Mutating an antibody Fv against a DUF4279 domain-containing protein

The target is a DUF4279 domain-containing protein from Bacillota, and the sequence used here may be just one domain of it. The binder is an antibody Fv with a heavy and a light chain.

Target sequence: MSATRVKVKLTIEGEDLDPNIVTEKIGLTPNITHKRGEKLKNNRTRRHGSWGIIQEFEESYDISIQLNKLLGLITNKEDKLLYIKEMYSCTIIVSVIIEIENKEVPGIVIEEGFSSLVSKIGADIDIDIYIMS

Starting Fv: VH: DVQLQESGPSLVKPSQTLSLTCSVTGDSITSRHWSWIRKFPGNRLEYMGYVTDSGFTKYNPSLKSRISITRDTSKNQYYLDLNSVTTEDTATYYCANYVLEYWGQGTLVTVSA VL: DIVLTQSPATLSVTPGNSVSLSCRASQSVSNDLHWYQQKSHESPRLLIKAANIRMSGIPSRFSGSGSGTDFTLSINSVETEDFGMYFCQQSDNSPWTFGGGTKLEIK

The predicted pose of the binder on its target:
């Protein structure tokens, strides 16, 4: 029987972005990287470099648990994230994906520590909610 | 396009506070991060510090508690205050964005008795 | 502080010839090395960011190379409008620092 679950992603994208530089500066292993000009399956090419960390789905009834795990990964990296954003004209997005089962809605709280970090690095928060019943 | 212009006194006496204004046009100061740089006689450039779009500041440790960077979002301006100046603070002062792509014209400030 | 040493201090060149300007860092700055031009009575102009990314509007005769500690700004077929001061600047480690400059002058 499926349970309510939460996935969180941090994504950085920009035309001038080399994802290898992000890995070097941040010191985190990404789940997803792309370079500008990489070929896609349909012979199109990527227009942007991208770098991403994905914390895969886990059962949760409080999204702050997943947000705090992400916060723990990027704490003390705020200056480097800001630098990358500005130097390479990137966008930074924190995506929260919530799949609700059995009408069991998780708590959705953006705690002060997380909102402060997001503001400091100029990131967007995107929350996608899916009701699976 | 973004344009920056420095303004303030060209002469400051030792022990006083050097105060400069950067007026920004073509963008809101809350959409970018802004810095101050100075160029000493003899072509030595020094990065002084910056203020972020949300108002956080970071300063060159060499300036320690002497420096303050502030802003007035209603005037679309940001400011440099440098306390307790000496003749060694004589320089051309530039405002610029954080990654130093857009620069003001520069203003020479002489510190002399 | 990371020290950037630019050489030569002065470079005299006849227009049409090509030159290379050196910037050496006291420790690795990865790709975070930028090149500026400053002509008399003007503010610095960013030419090359992140070692080799030429800024929009900068002539293709300017190019940057290197990584780590050794960086080069190359100007192919120097034009009379190119003379002035050239500075490198690192943004890898706080405080951000500048090199002492290379003066490019007409021979």
């Amino acid at each position: 029987m499926s349970a309510t679950r939460v996935k969180v992603k941090l994504t950085i994208e920009g035309e001038d972005l080399d994802p290898n530089i992000v890995t070097e500066k941040i010191g985190l292993t990404p789940n997803i990287t792309h370079k500008r000009g990489e070929k896609l399956k349909n012979n199109r090419t990527r227009r942007h470099g991208s770098w991403g960390i994905i914390q895969e789905f886990e059962e949760s009834y409080d999204i702050s648990i997943q947000l705090n795990k992400l916060l723990g990964l990027i704490t003390n990296k705020e200056d480097k994230l800001l630098y990358i954003k500005e130097m390479y004209s990137c966008t930074i997005i924190v995506s929260v994906i919530i799949e609700i089962e059995n009408k069991e809605v998780p708590g959705i709280v953006i705690e002060e520590g997380f909102s402060s970090l997001v503001s400091k690095i100029g990131a967007d928060i995107d929350i996608d909610i899916y009701i699976m019943s | 396009d973004v344009q920056l212009q420095e303004s303030g006194p060209s002469l400051v006496k030792p022990s006083q506070t050097l105060s400069l204004t950067c007026s920004v046009t073509g963008d809101s100061i809350t959409s970018r991060h802004w810095s101050w740089i100075r160029k000493f006689p003899g072509n030595r450039l020094e990065y002084m510090g910056y203020v972020t779009d949300s108002g956080f500041t970071k300063y060159n440790p060499s300036l320690k508690s002497r420096i303050s960077i502030t802003r007035d979002t209603s005037k679309n301006q940001y400011y440099l205050d440098l306390n307790s100046v000496t003749t060694e603070d004589t320089a051309t002062y530039y405002c610029a964005n954080y990654v130093l792509e857009y620069w003001g014209q520069g203003t020479l400030v002489t510190v002399s008795a | 502080d990371i020290v950037l040493t630019q050489s030569p201090a002065t470079l005299s060149v006849t227009p049409g010839n090509s030159v290379s300007l050196s910037c050496r860092a006291s420790q690795s700055v990865s790709n975070d090395l930028h090149w500026y031009q400053q002509k008399s009575h003007e503010s610095p102009r960013l030419l090359i960011k992140a070692a080799n990314i030429r800024m929009s509007g900068i002539p293709s005769r300017f190019s940057g190379s290197g990584s780590g500690t050794d960086f080069t700004l190359s100007i192919n077929s120097v034009e009379t409008e190119d003379f002035g001061m050239y500075f490198c600047q690192q943004s890898d480690n706080s405080p951000w620092t500048f090199g002492g400059g290379t003066k490019l002058e007409i021979k």

The site is mostly helical. It takes in target I21, E24 and K25, a stretch made up of D79, L82, Y83, K85, E86, M87 and Y88, and then S119 and K120, with D16, S89 and G122 in loops. Antibody residues are labelled heavy or light and numbered sequentially along each chain, while residues without a chain label belong to the target.

All structures and binding outcomes here come from computer prediction, and none is measured. Each mutant is built on the best design so far, the parent, and compared with it.

1. Predicted affinity following heavy K58->R and light W96->F turns out lower. Heavy K58, in CDR-H2, forms a salt bridge with target D79, and arginine keeps that bridge while also packing against D79. Light W96, in CDR-L3, rests on target Y83, whereas the smaller phenylalanine finds no lasting contact. The lost aromatic packing is the natural suspect, but this pair alone cannot separate the two mutations. The parent stays.

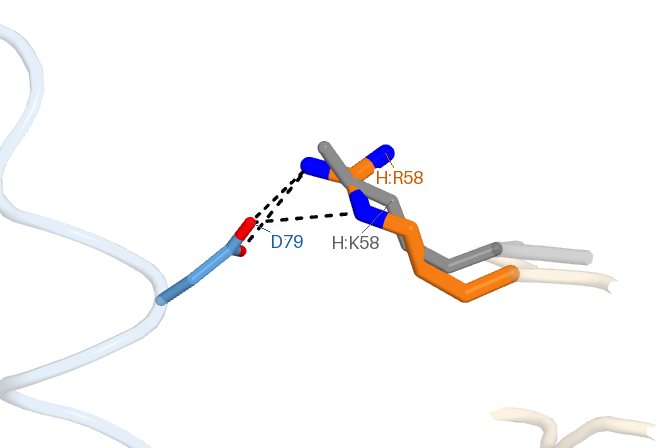
Heavy K58->R beside target D79, with the old side chain in gray, the new one in orange and the target in blue. In every panel, a dashed line is a polar contact in that particular model; the text follows the consensus of the predictions, so the two can differ.

2. With heavy V99->W and light D32->V present, modelled binding appears greatly diminished. Heavy V99, in CDR-H3, lies against target E86 and M87. Light D32, in CDR-L1, forms a salt bridge with K25 and both hydrogen-bonds to and packs against Y83. The mutant cannot be placed reliably on the target, so there are no new contacts to read. Tryptophan may be too large for the valine's space, and valine cannot supply the aspartate's polar bonds. Either could be responsible, and neither is kept.

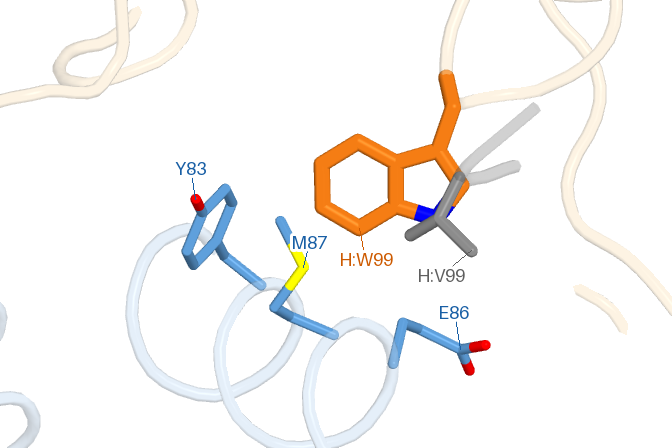
Heavy V99->W with target Y83, E86 and M87.

3. The mutant carrying light D32->Y and light S91->L has far lower predicted affinity than the parent. Light S91, in CDR-L3, hydrogen-bonds to target Y83 and packs against it, as light D32 does. This pair therefore puts bulkier side chains at both of the tyrosine's polar partners and removes the charge facing K25. No dependable bound structure emerges. Crowding and lost polar bonds are plausible causes, though their shares are unknown. The parent is unchanged.

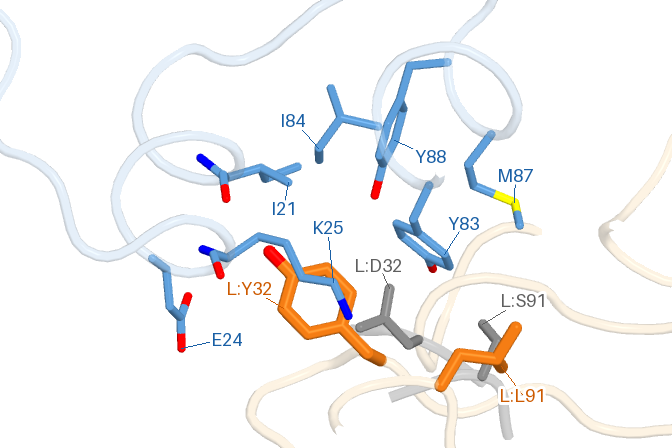
Light D32->Y and light S91->L among target residues including K25, Y83, M87 and Y88.

4. Light D32->L on its own is predicted to destabilize the complex. Leucine still packs against target K25 and Y83, but the salt bridge and hydrogen bond are gone. Light I53 picks up contact with Y88, while heavy H33 loses its hydrogen bond and packing with E86 and heavy K58 loses its bridge to D79. Since leucine is roughly aspartate's shape, I infer that the carboxylate is what counts here, and that it may help seat the whole Fv. Aspartate stays.

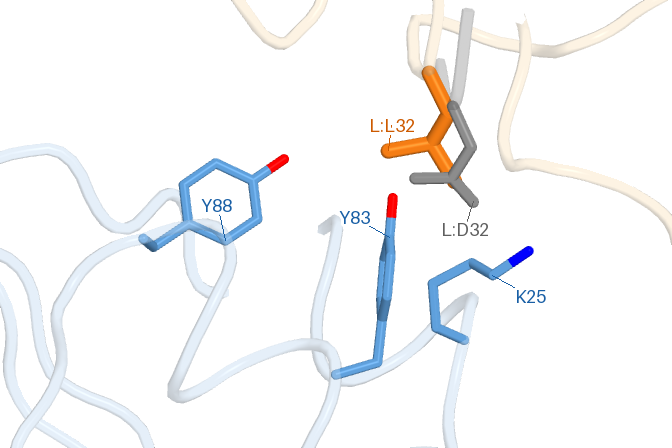
Light D32->L with target K25, Y83 and Y88.

5. The likely effect of light S91->I is that binding gets weaker. Serine offers target Y83 a hydroxyl on a very small side chain. Isoleucine is larger and has no hydroxyl, and the model no longer settles on a trustworthy arrangement of the complex. This mutation is enough to hurt by itself, though lost hydrogen bonding and added bulk could each be the reason. It is dropped.

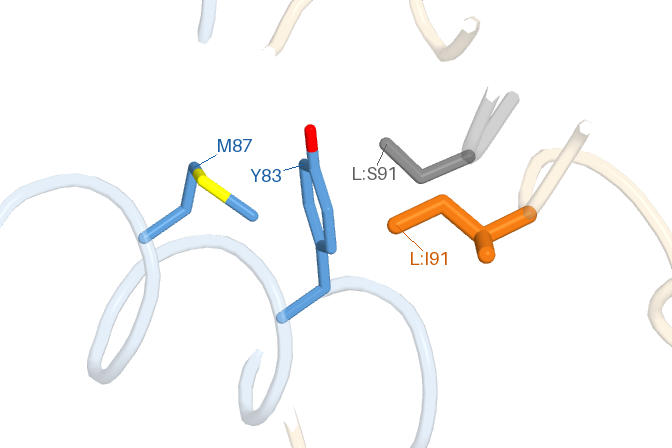
Light S91->I near target Y83 and M87.

6. Computed affinity after heavy D53->V and light S91->N comes out much lower. Heavy D53, in CDR-H2, only grazes target S119, while light S91 is bonded directly to Y83. The mutant's placement is again too uncertain to interpret. Asparagine can hydrogen-bond, but its amide is longer and differently shaped than a hydroxyl, so it may fit poorly beside Y83. The valine could also contribute. The parent carries on.

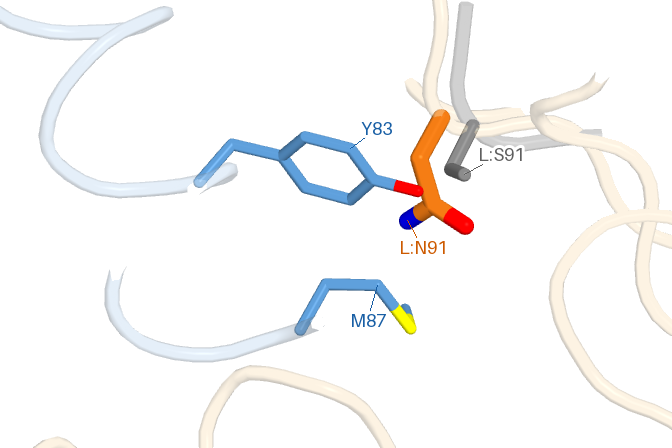
Light S91->N near target Y83 and M87.

7. With light W96->F alone, predicted binding appears diminished. As in mutant 1, phenylalanine fails to maintain the tryptophan's contact with target Y83. Heavy Y50 gains packing on L82 and heavy S54 gains hydrogen bonding to S119, while light A50 loses contact with Y88. The gains evidently do not compensate, which suggests the larger indole ring is needed to reach Y83. This mutation could also account for mutant 1, leaving no clear case against arginine at heavy 58. Tryptophan is retained.

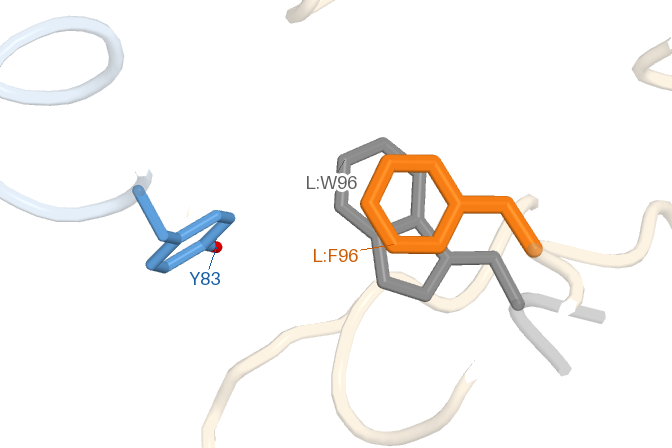
Light W96->F beside target Y83.

8. The mutant with heavy F56->D and light S91->T has higher predicted affinity than the parent. Threonine preserves serine's hydrogen bond and packing with target Y83, adding only a methyl group. That fits the idea that light 91 suits a compact side chain with a hydroxyl, which leucine, isoleucine and asparagine all lack. Heavy 56, in CDR-H2, just brushes K120 before and after, although an acid may be more comfortable near that lysine. Heavy H33 actually loses its hydrogen bond and packing with E86. The contacts do not explain the gain or assign it to either mutation, and both go into the new parent.

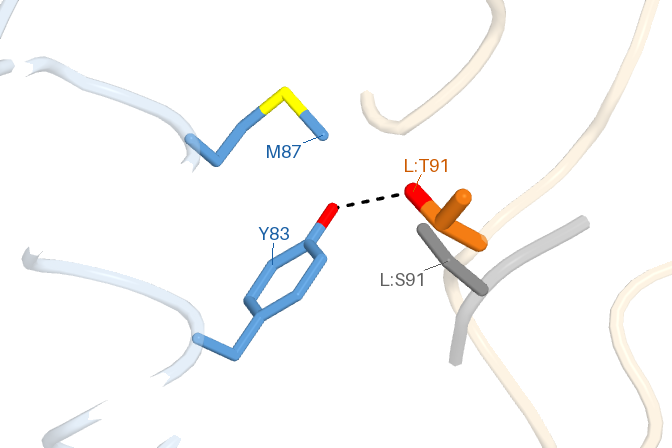
Light S91->T near target Y83 and M87.

9. Heavy Y98->H with heavy V99->T is predicted to destabilize the complex severely. In the parent, these CDR-H3 neighbors cover the middle of the site, with heavy Y98 on target L82, Y83 and E86 and heavy V99 on E86 and M87. Histidine is smaller than tyrosine, and threonine trades one of valine's methyls for a hydroxyl. No convincing docked structure results, perhaps because the loop has less nonpolar surface to lay on the helix. Both mutations are discarded.

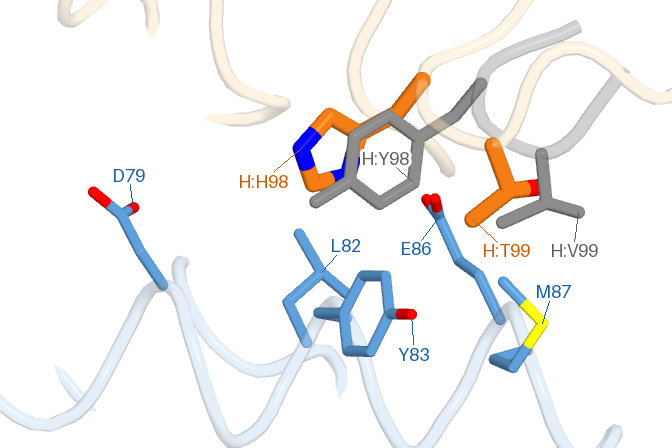
Heavy Y98->H and heavy V99->T with target D79, L82, Y83, E86 and M87.

10. Light I53->M is expected to make binding neither much stronger nor much weaker. In the current parent this CDR-L2 residue packs against target D16 and Y88, and methionine does the same. Elsewhere, heavy H33 regains packing on E86, heavy Y98 loses contact with Y83, and light K49 loses its salt bridge to D16. Either hydrophobic side chain seems to serve here, and with no gain the parent keeps isoleucine.

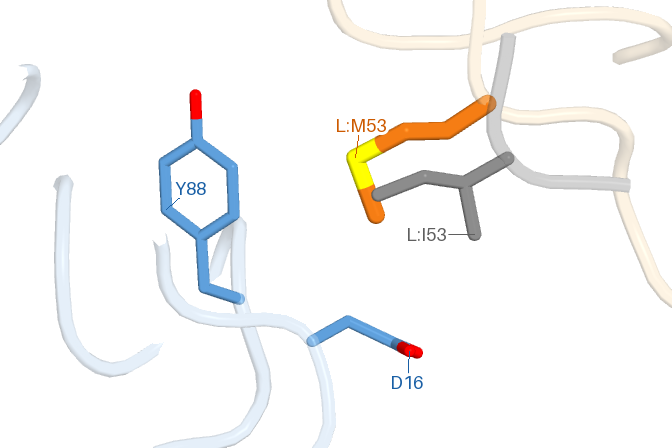
Light I53->M with target D16 and Y88.

11. Predicted affinity following heavy Y98->P turns out far lower. Proline removes the aromatic ring that spans target L82, Y83 and E86, and the model cannot position the Fv with any certainty. This single mutation shows that the position is sensitive, in line with mutant 9. Proline also restricts the backbone, however, so a distorted CDR-H3 may matter as much as the missing ring. Tyrosine stays.

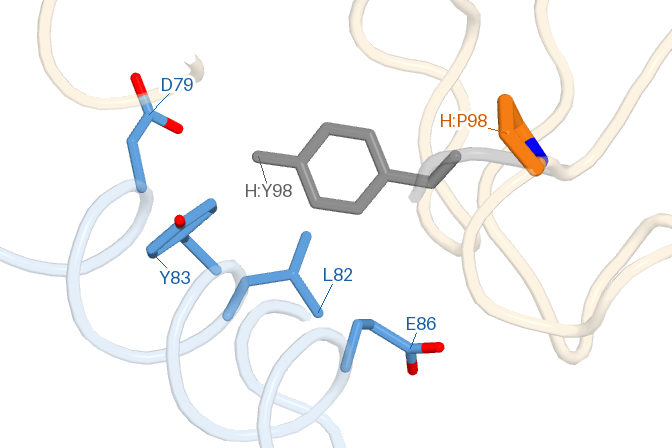
Heavy Y98->P laid onto the parent's pose, with target D79, L82, Y83 and E86.

12. In the presence of light S30->Y and light K49->R, computed binding appears sharply diminished. Light S30, in CDR-L1, hydrogen-bonds to target E24, whereas tyrosine only packs against it. Light K49, a framework residue, forms a salt bridge with D16, hydrogen-bonds to the M87 backbone and packs on M87, and arginine reproduces all of this. The lost bond to E24 is the visible difference, but it hardly explains so large a drop, and the arginine cannot be cleared. Neither is carried forward.

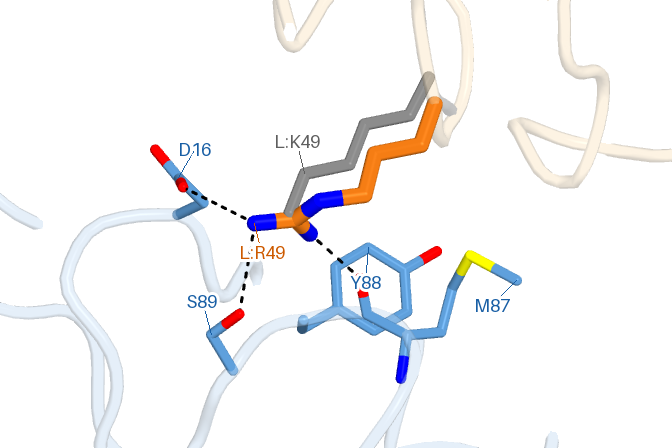
Light K49->R with target D16, M87, Y88 and S89.

13. The mutant combining heavy D53->L and light N93->D has higher modelled affinity than the parent. Heavy D53 makes only glancing contact with target S119 and K120, while leucine packs against G122. Glycine has no side chain, so it can leave room for a nonpolar group to lie close to the backbone. Light 93, in CDR-L3, has no persistent target contact as either residue. The leucine is the easier explanation, but it is not isolated, and the valine tried there in mutant 6 also came with a second mutation. Both new mutations join the parent.

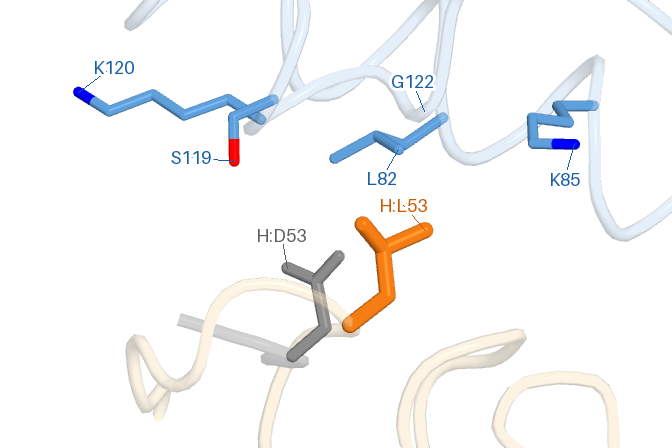
Heavy D53->L among target L82, K85, S119, K120 and G122.

14. Heavy H33->S is predicted to stabilize the complex greatly. In this parent the CDR-H1 histidine only packs on target L82, its bond to E86 having disappeared in mutant 8. Serine restores hydrogen bonding to E86, now with a backbone hydrogen bond as well, and heavy T52 and heavy L53 take over the packing on L82. My reading is that removing the ring lets the heavy chain sit closer to the helix, with a small polar group serving the glutamate and its neighbors covering the leucine. This becomes the parent.

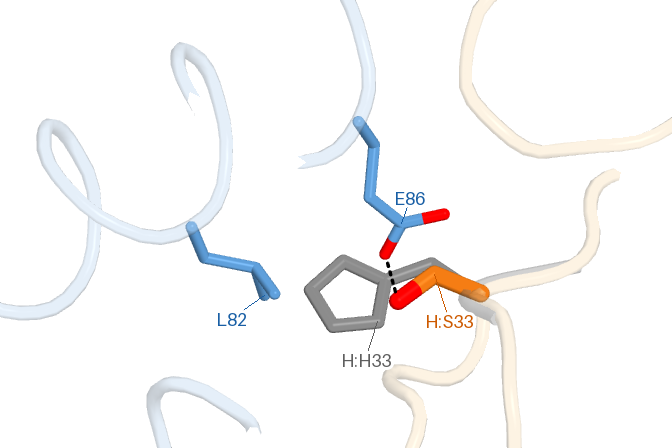
Heavy H33->S with target L82 and E86.

15. The likely effect of light S30->R is that binding stays about the same. Serine's hydrogen bond to target E24 is lost, and the arginine ends up near the like-charged K25 without forming a salt bridge to E24. That this costs so little suggests the serine's bond is dispensable, and makes its loss a poor explanation for mutant 12. The parent keeps serine.

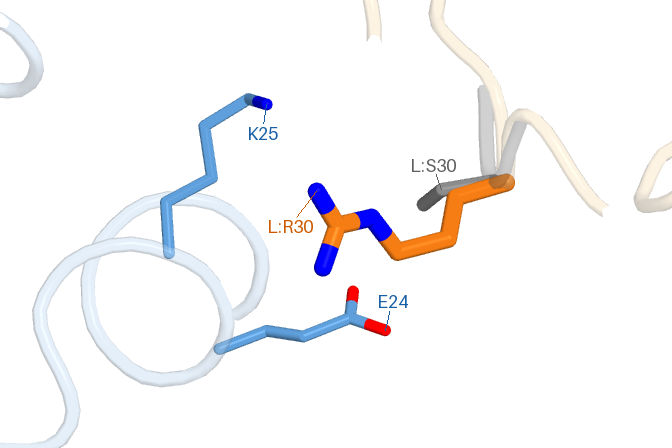
Light S30->R with target E24 and K25.

The best design overall is mutant 14, which carries heavy H33->S, D53->L and F56->D with light S91->T and N93->D. It is predicted to bind far better than the starting Fv, and its interface is modelled with confidence.

Final Fv: VH: DVQLQESGPSLVKPSQTLSLTCSVTGDSITSRSWSWIRKFPGNRLEYMGYVTLSGDTKYNPSLKSRISITRDTSKNQYYLDLNSVTTEDTATYYCANYVLEYWGQGTLVTVSA VL: DIVLTQSPATLSVTPGNSVSLSCRASQSVSNDLHWYQQKSHESPRLLIKAANIRMSGIPSRFSGSGSGTDFTLSINSVETEDFGMYFCQQTDDSPWTFGGGTKLEIK

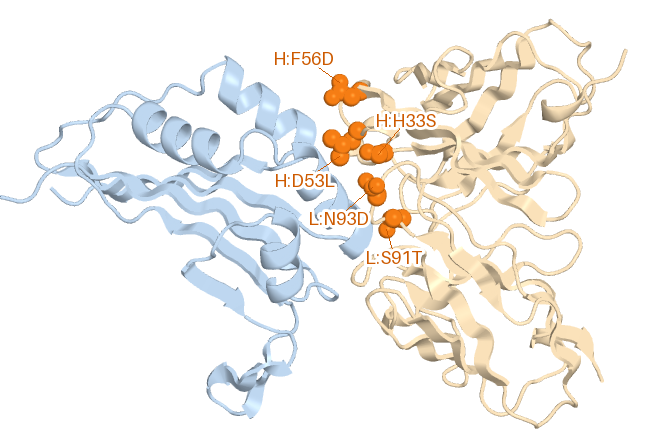
The whole final complex, with the target in pale blue, the Fv in pale orange and the side chains that differ from the start as orange spheres.

The predictions favor a binder centered on the target helix that carries L82, Y83, E86 and M87. Around Y83 they prefer an aspartate at light 32 that also pairs with K25, a small hydroxyl-bearing residue at light 91, and tryptophan at light 96. Tyrosine at heavy 98 and valine at heavy 99 supply packing along the helix. The clearest single gain comes from serine at heavy 33, which bonds to E86 while heavy T52 and L53 cover L82. Toward the edges, the best model pairs heavy K58 with D79 and light K49 with D16, and lays light A50 and I53 against Y88.

The predictions argue against trading the polar groups at light 32 or 91 for hydrophobic ones, shrinking light W96 to phenylalanine, or putting proline at heavy 98. Bulkier or more polar residues at heavy 99, histidine at heavy 98, and tyrosine at light 30 with arginine at light 49 also fare badly, though only in combinations. Methionine at light 53 and arginine at light 30 are tolerated but bring no predicted gain.